Researcher: How does a nanobody grip a largely helical surface where charged side chains sit among small polar and hydrophobic ones? The target is a SAP domain-containing protein from a Euryarchaeota archaeon.

Target sequence: MSLASLLETHVKKDDLLKVNKGLGIQARGTKAELTKALLAVTDSSPTRTLTLFNKEVLQQICRKIGSSPTGTKEQLIKRIYSKELRPRK

Starting nanobody: QVQLVESGGGLVQAGGSLRLSCAASGSTSGINFMGWYRQAPGKQRELVAAIFFDGFIKYADSVKGRFTLSRDNAKNTVYLQMNSLKPEDTAVYYCNVITDGAYWGQGTQVTVSS

Backbone model:
């Protein structure tokens, strides 16, 4: 799935708000609007984007996609990337 | 638990240069984002330049070619070299660091006189 779709489907609006507020970018509106603002800053990079969320949020994503929620933040990001955010061909 | 020390702001004539620095200390493992925002009176805060953990640098279109961001990883410090300054660059410049949370500096004033 796309990075935008992953964030809109598996991340709570409040968690998107927290990230955008911490970055000093748009911190109001729909999940789609918050996601668009975030991806503009990260240039839609999966790893740049996911690393801005705290570990608890990444664990919640892992649970929702059926991956292990254990390990380091880096390990969680790798599982999310591998399972849902396939690299370019 | 991250402390940010900003320096390098001041008053400069149009066409001049300034170099800002922001040093992060404390619990600095896992810095994912370091950069500069600016806010002029009556305007929204905007991203100026930032560097991500992977070395990718994002610049605002308005500063491309005039401002250069660099990082000293050993010191957890970013530098913003600001050349060819314009009155429109007048703002308070804020350092921003993202680890597992977001940290903001107090801001440093940059004033560019015509």
């Amino acid at each position: 799935m796309s990075l935008a779709s992953l964030l809109e489907t598996h991340v709570k609006k409040d968690d998107l708000l927290k990230v955008n507020k911490g970055l000093g970018i748009q911190a109001r509106g729909t999940k789609a609007e918050l996601t668009k603002a975030l991806l503009a800053v990260t240039d839609s990079s999966p790893t740049r984007t996911l690393t801005l969320f705290n570990k608890e949020v990444l664990q919640q994503i892992c649970r929702k996609i059926g991956s292990s929620p254990t390990g380091t933040k880096e390990q969680l990001i790798k599982r999310i990337y591998s399972k849902e955010l396939r690299p370019r061909k | 638990q991250v402390q940010l020390v900003e320096s390098g702001g001041g008053l400069v004539q149009a066409g001049g240069s300034l170099r800002l620095s922001c040093a992060a200390s404390g619990s600095t493992s896992g810095i994912n984002f370091m950069g500069w925002y600016r806010q002029a009176p009556g305007k929204q805060r905007e991203l100026v330049a930032a560097i991500f953990f992977d070395g990718f640098i994002k610049y605002a279109d308005s500063v491309k070619g005039r401002f250069t961001l660099s990082r000293d990883n050993a010191k957890n410090t970013v530098y913003l070299q600001m050349n060819s300054l314009k009155p429109e660059d007048t703002a308070v410049y804020y350092c921003n660091v993202i680890t597992d949370g977001a940290y903001w500096g107090q801001g440093t004033q940059v004033t560019v006189s015509s």

Modeller: It has to cover nonpolar surface while giving partners to the polar groups it buries. Every structure and binding effect here comes from computation, with nothing measured. Numbering runs sequentially along each chain, with no antibody scheme.

Researcher: Take F52E. The binder's Phe52, in CDR2, rests against the target's Val41, Thr42 and Arg48. What does glutamate do there?

Modeller: The modelled interaction gets much weaker, and no reliable pose emerges. Glutamate could in principle pair with Arg48, but it probably cannot replace the ring's broad nonpolar surface, and burying a charge is costly.

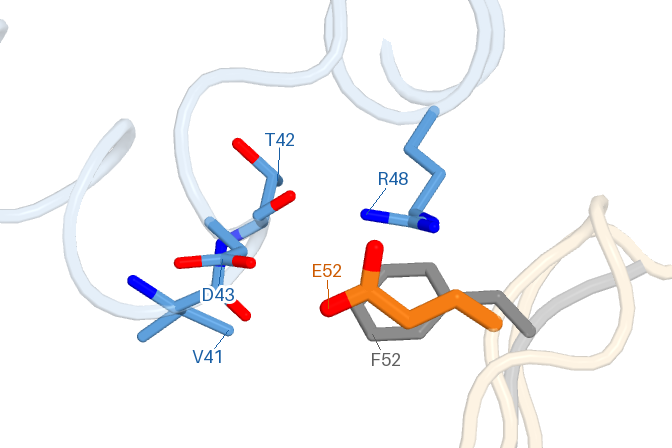
F52E on the earlier pose, near Val41, Thr42, Asp43 and Arg48, with the old side chain gray, the new one orange and target residues blue. Each close-up shows one of several predicted models, with close polar atoms joined by dashes; only those that persist from model to model count as bonds in the text.

Researcher: In CDR3, Asn96 hydrogen bonds to the backbone of the target's Gly22. What about N96L?

Modeller: Predicted affinity hardly changes, so Asn96 stays. Leucine gives up the hydrogen bond and leans on the target's Leu23, while a few contacts elsewhere disappear. The gains and losses seem to cancel.

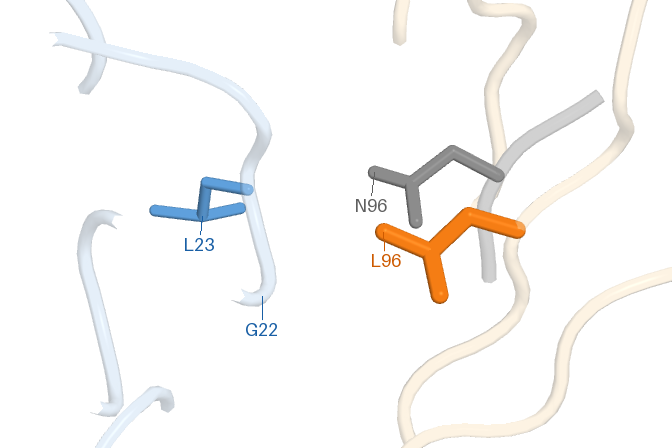
N96L beside the target's Gly22 and Leu23.

Researcher: Phe33, in CDR1, touches the target's Leu23. How does F33N fare?

Modeller: It is predicted to boost binding, and becomes the best design so far. Asn33 hydrogen bonds to the target's Thr51, whose hydroxyl suits a small amide. Other contacts rearrange: the binder's Ile31 reaches Thr51, Phe52 trades Val41 for Leu52, and Lys58 picks up Val41, while Asn32 and Tyr37 lose hydrogen bonds to the target backbone. The benefit may come from this resettling as well as the new bond.

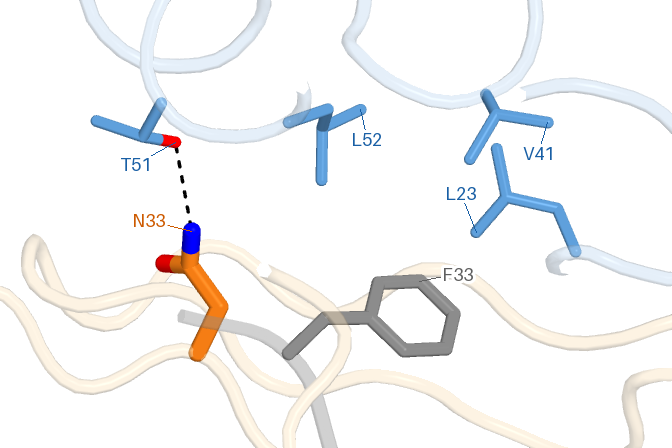
F33N with the target's Leu23, Val41, Thr51 and Leu52.

Researcher: In that design, Ile31 of CDR1 lies against the target's Thr51 and Glu74. What happens with I31Q?

Modeller: Binding is computed to be about the same, and isoleucine is kept. Glutamine finds no lasting contact with the target, which suggests that the isoleucine's contacts contribute little.

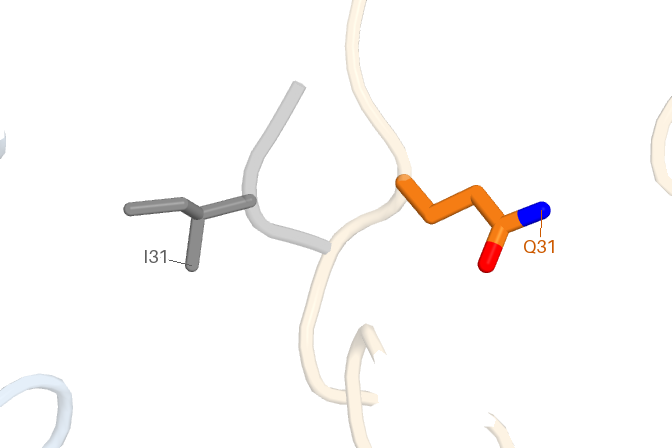
I31Q with the old binder laid onto the new pose, and no target residue close enough to draw.

Researcher: Phe53, in CDR2, covers the target's Thr47, Arg48 and Thr51. What is the effect of F53N?

Modeller: This variant is predicted to bind far more weakly. Asn53 makes no consistent contact and the pose moves. Some contacts of the starting design return, but Asn33 loses its bond to Thr51 and Asp54 no longer packs against Arg48. The large ring probably holds the loop in place on this helix.

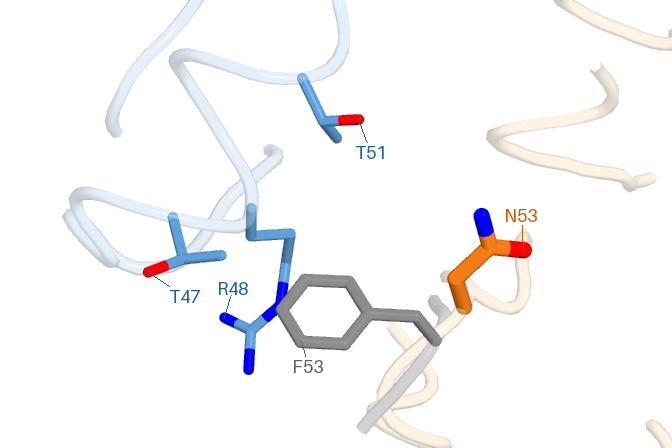
F53N near the target's Thr47, Arg48 and Thr51.

Researcher: Phe56, in the same loop, sits against the target's Asp43 and Arg48. And F56D?

Modeller: Predicted affinity decreases sharply, with no dependable pose to inspect. The replacement removes a flat surface that can lie along arginine, and it may also bring a negative charge too close to Asp43.

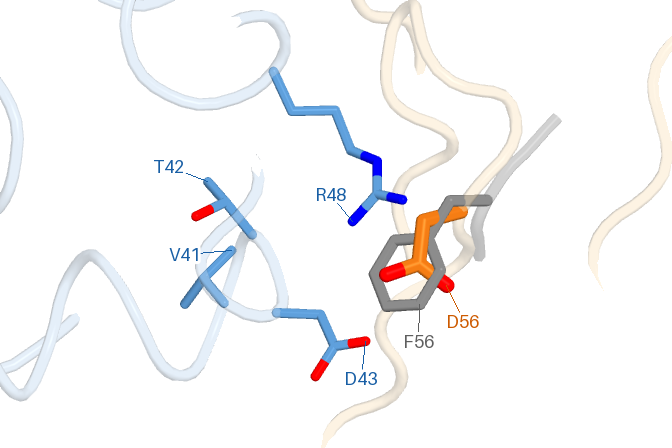
F56D on the earlier pose, near the target's Val41, Thr42, Asp43 and Arg48.

Researcher: Asp54, also in CDR2, packs against the target's Arg48 and forms a salt bridge with it. What does D54F give?

Modeller: It is computed to be strongly unfavorable, and the binder's placement becomes uncertain. Arg48 already has aromatic rings around it, so another one likely cannot make up for losing its charged partner.

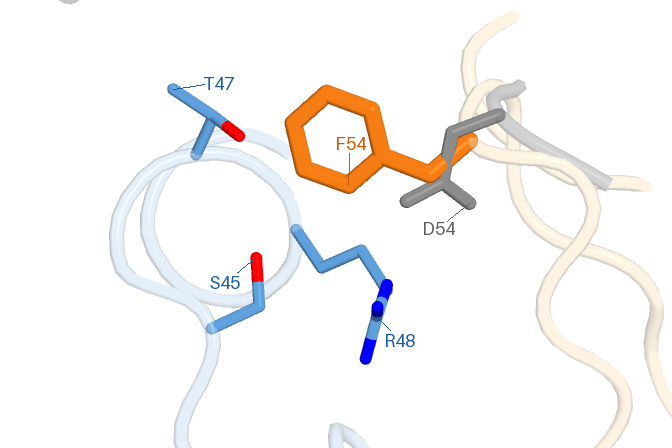
D54F on the earlier pose, near the target's Ser45, Thr47 and Arg48.

Researcher: What if Phe56, against Asp43 and Arg48, is changed by F56H?

Modeller: The modelled interaction gets weaker, though less drastically than with aspartate. Histidine still lies against Arg48 and hydrogen bonds to Asp43. Keeping a ring seems to preserve part of the fit, but the larger, less polar phenylalanine apparently offers more than that bond does.

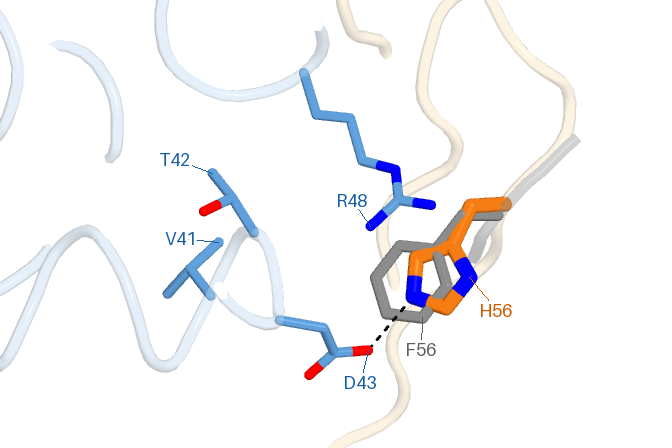
F56H with the target's Val41, Thr42, Asp43 and Arg48.

Researcher: In the best design so far, Phe52 contacts the target's Thr42, Arg48 and Leu52. How about F52S?

Modeller: Serine is predicted to diminish binding greatly, and yields no trustworthy pose. Since it is neutral, a buried charge cannot be the whole explanation for the glutamate result. Loss of the ring's packing is the likely common cause.

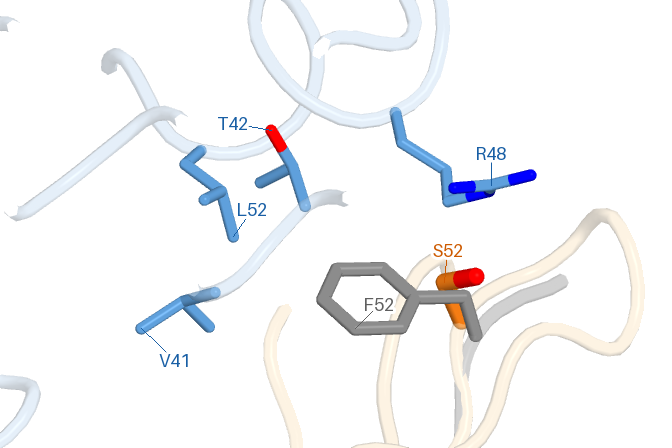
F52S on the earlier pose, near the target's Val41, Thr42, Arg48 and Leu52.

Researcher: D54V replaces the aspartate that pairs with Arg48 by a compact hydrophobic residue. What follows?

Modeller: Predicted affinity drops steeply, and the pose is unresolved. Valine is far smaller than phenylalanine, so crowding alone is an unlikely explanation. Both remove the carboxylate, which points to the salt bridge, although aspartate may also help shape the loop.

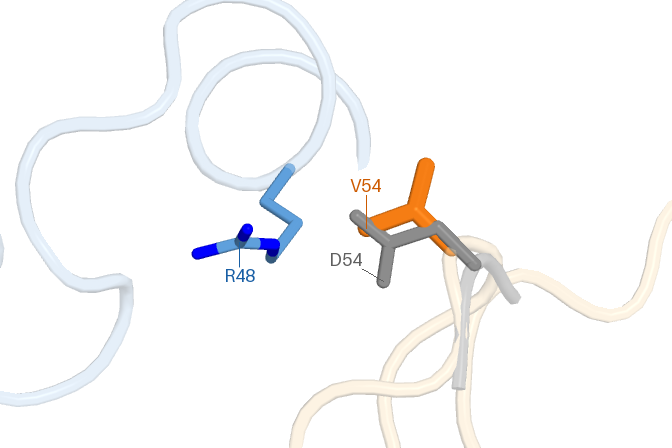
D54V on the earlier pose, near the target's Arg48.

Researcher: Lys58, in CDR2, hydrogen bonds to the backbone of the target's Ala40 and touches Val41. What about K58D?

Modeller: The variant is predicted to bind much more weakly, without a convincing pose. Aspartate is short and cannot donate a hydrogen bond to a backbone carbonyl. Its negative charge may also be unwelcome among the carbonyls near the end of this helix.

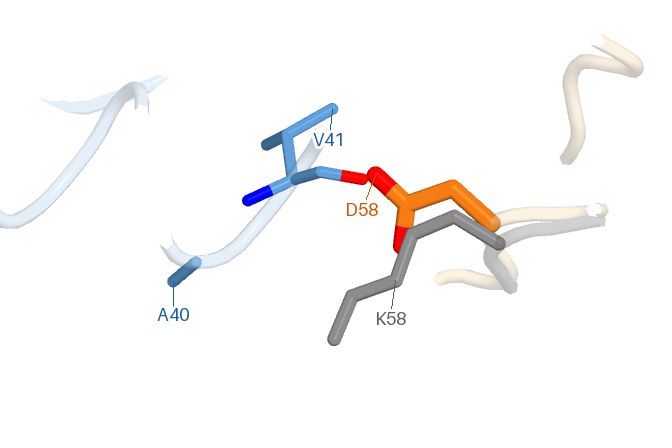
K58D on the earlier pose, near the target's Ala40 and Val41.

Researcher: Ile98, in CDR3, packs against the target's Leu23 and Leu52. What does I98D do?

Modeller: The modelled interaction gets stronger, and Asp98 joins Asn33 in the best design so far. It forms a salt bridge with the target's Lys73, which plausibly outweighs the lost leucine contacts. Elsewhere, the binder's Asn32 gains contact with Thr51, Phe56 with Thr42, and Asp100 with Lys55. Ile31 leaves Thr51 and Lys58 loses its bond to Ala40, so that bond appears dispensable.

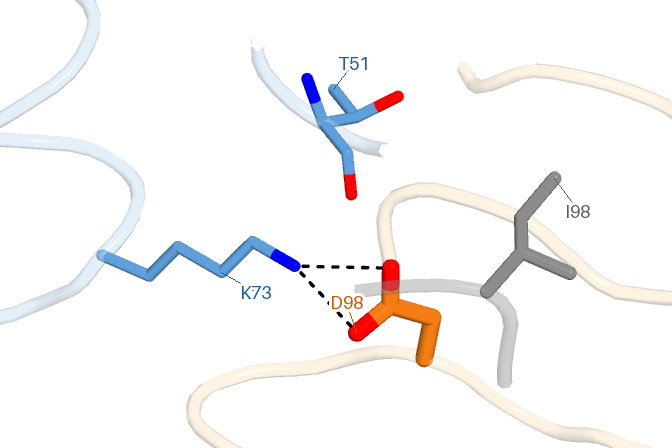
I98D with the old binder laid onto the new pose, near the target's Thr51 and Lys73.

Researcher: Asn33 hydrogen bonds to the target's Thr51. How does N33D compare?

Modeller: It is computed to be highly unfavorable, and no pose stands out as reliable. Aspartate has nearly the same shape, but it is charged and lacks the amide's hydrogen bond donor. Since phenylalanine was tolerated here, burying a charge is the likelier problem.

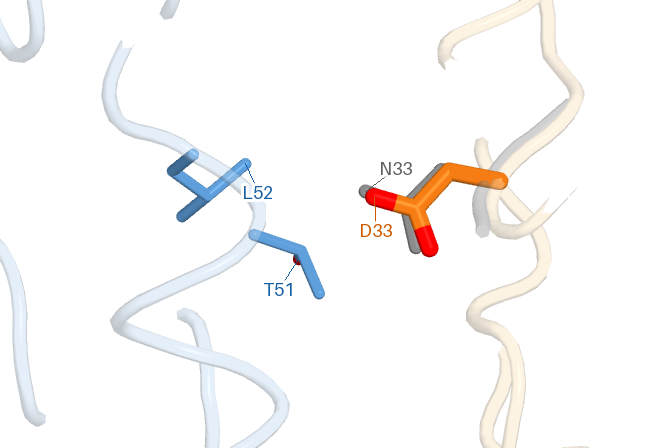
N33D on the earlier pose, near the target's Thr51 and Leu52.

Researcher: Its CDR1 neighbor Asn32 now simply rests on Thr51. What comes of N32L?

Modeller: Predicted affinity increases, and Leu32 is carried forward with Asn33 and Asp98. Leucine keeps the contact with Thr51 and extends to the target's Lys73 and Glu74. Those residues have nonpolar stems beneath their charged tips, which leucine probably covers better than an amide can.

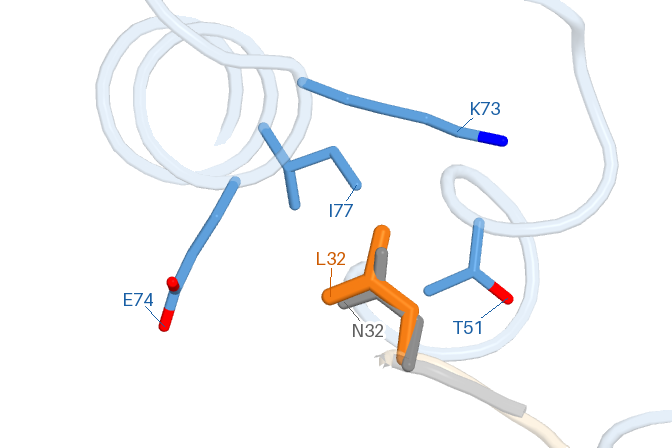
N32L with the target's Thr51, Lys73, Glu74 and Ile77.

Researcher: Asp100, in CDR3, packs against the target's Lys55 and Thr72, forms a salt bridge with Lys55, and hydrogen bonds to the Lys73 backbone. What about D100Q?

Modeller: Modelled binding stays about level, so aspartate remains. Glutamine keeps the backbone bond and the Thr72 contact, and meets Lys55 with a neutral hydrogen bond. The charge itself seems to matter little here.

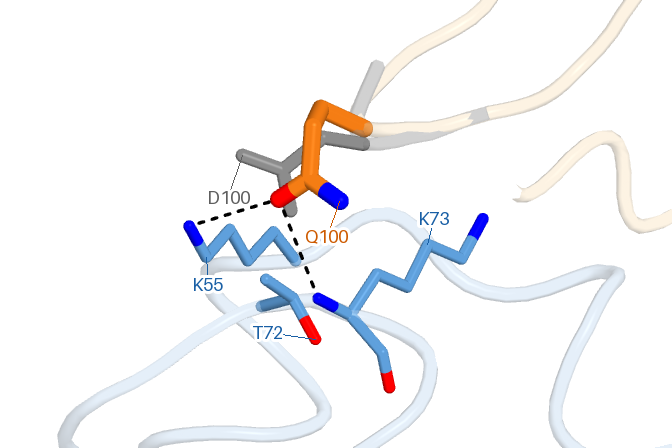
D100Q with the target's Lys55, Thr72 and Lys73.

Researcher: Phe52 still sits against Thr42, Arg48 and Leu52. What is the result of F52D?

Modeller: This replacement is predicted to diminish binding severely, and leaves the pose in doubt. Like glutamate and serine, aspartate presumably leaves the nonpolar patch uncovered, whatever attraction it has for Arg48.

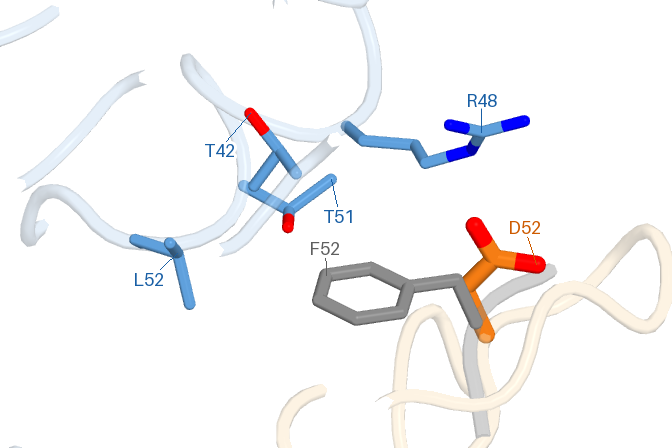
F52D on the earlier pose, near the target's Thr42, Arg48, Thr51 and Leu52.

Researcher: D100E lengthens the side chain that meets Lys55, Thr72 and the Lys73 backbone. Does that matter?

Modeller: Predicted affinity is essentially unchanged, and Asp100 is retained. Glutamate preserves the salt bridge, the backbone bond and the Thr72 contact, and adds packing against Lys73. The position appears to accept different lengths among side chains that can make these polar contacts.

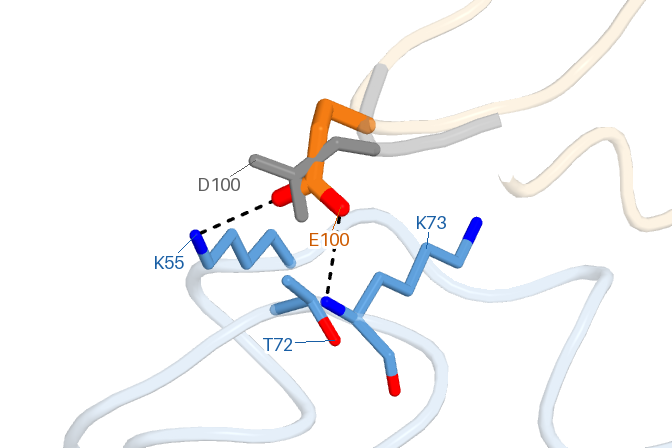
D100E with the target's Lys55, Thr72 and Lys73.

Researcher: Phe53 spans the target's Thr47, Arg48 and Thr51. What happens with F53P?

Modeller: The modelled interaction gets far weaker. Proline reaches only Thr51, and the binder's framework residue Leu47 loses a backbone hydrogen bond with the target's Leu23. As with asparagine, reduced coverage of the helix is the likely cause, and proline may also distort the loop.

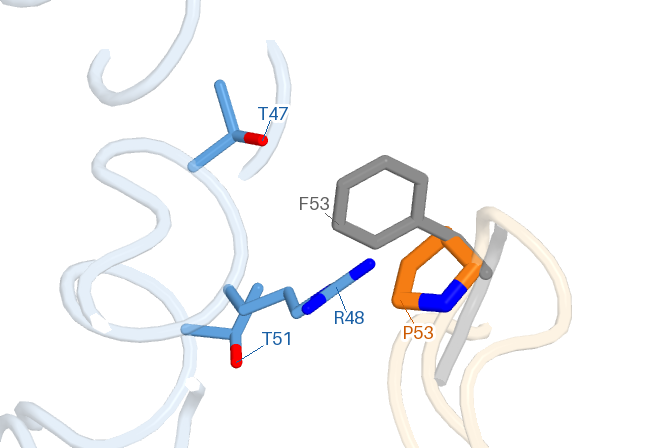
F53P near the target's Thr47, Arg48 and Thr51.

Researcher: Which design comes out best overall?

Modeller: The one combining F33N, I98D and N32L. It is predicted to bind far more tightly than the starting nanobody, and its interface is modelled with confidence.

Final sequence: QVQLVESGGGLVQAGGSLRLSCAASGSTSGILNMGWYRQAPGKQRELVAAIFFDGFIKYADSVKGRFTLSRDNAKNTVYLQMNSLKPEDTAVYYCNVDTDGAYWGQGTQVTVSS

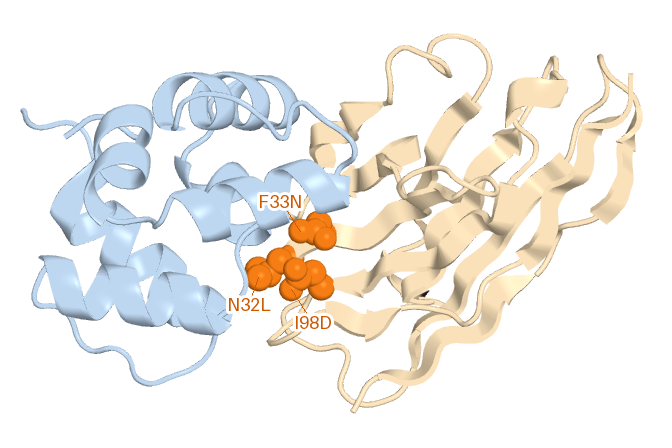
The final complex, with the target pale blue, the binder pale orange and side chains that differ from the start as orange spheres.

Researcher: So what does this target want from a binder?

Modeller: The predictions favor a CDR2 that surrounds the target's Arg48 with three rings, Phe52, Phe53 and Phe56, and pairs it with Asp54. Alongside, Lys58 is preferred over aspartate near Val41. In CDR1, they favor a neutral amide at 33 for the target's Thr51, and leucine at 32 to cover Thr51, Lys73 and Glu74. In CDR3, they favor aspartate at 98 to pair with Lys73, while 100 accepts aspartate, glutamate or glutamine. Positions 31 and 96 tolerate the single replacements tried. The binder's framework residues Tyr37, Gln44 and Leu47 contact the target's Lys21 and Leu23 region, but their importance is untested.

The predictions argue against shrinking the CDR2 rings or making them polar, against hydrophobic replacements for Asp54, and against acids at 33, 52, 56 or 58. Despite the target's many basic residues, negative charge appears to help only where it reaches a partner without displacing important packing.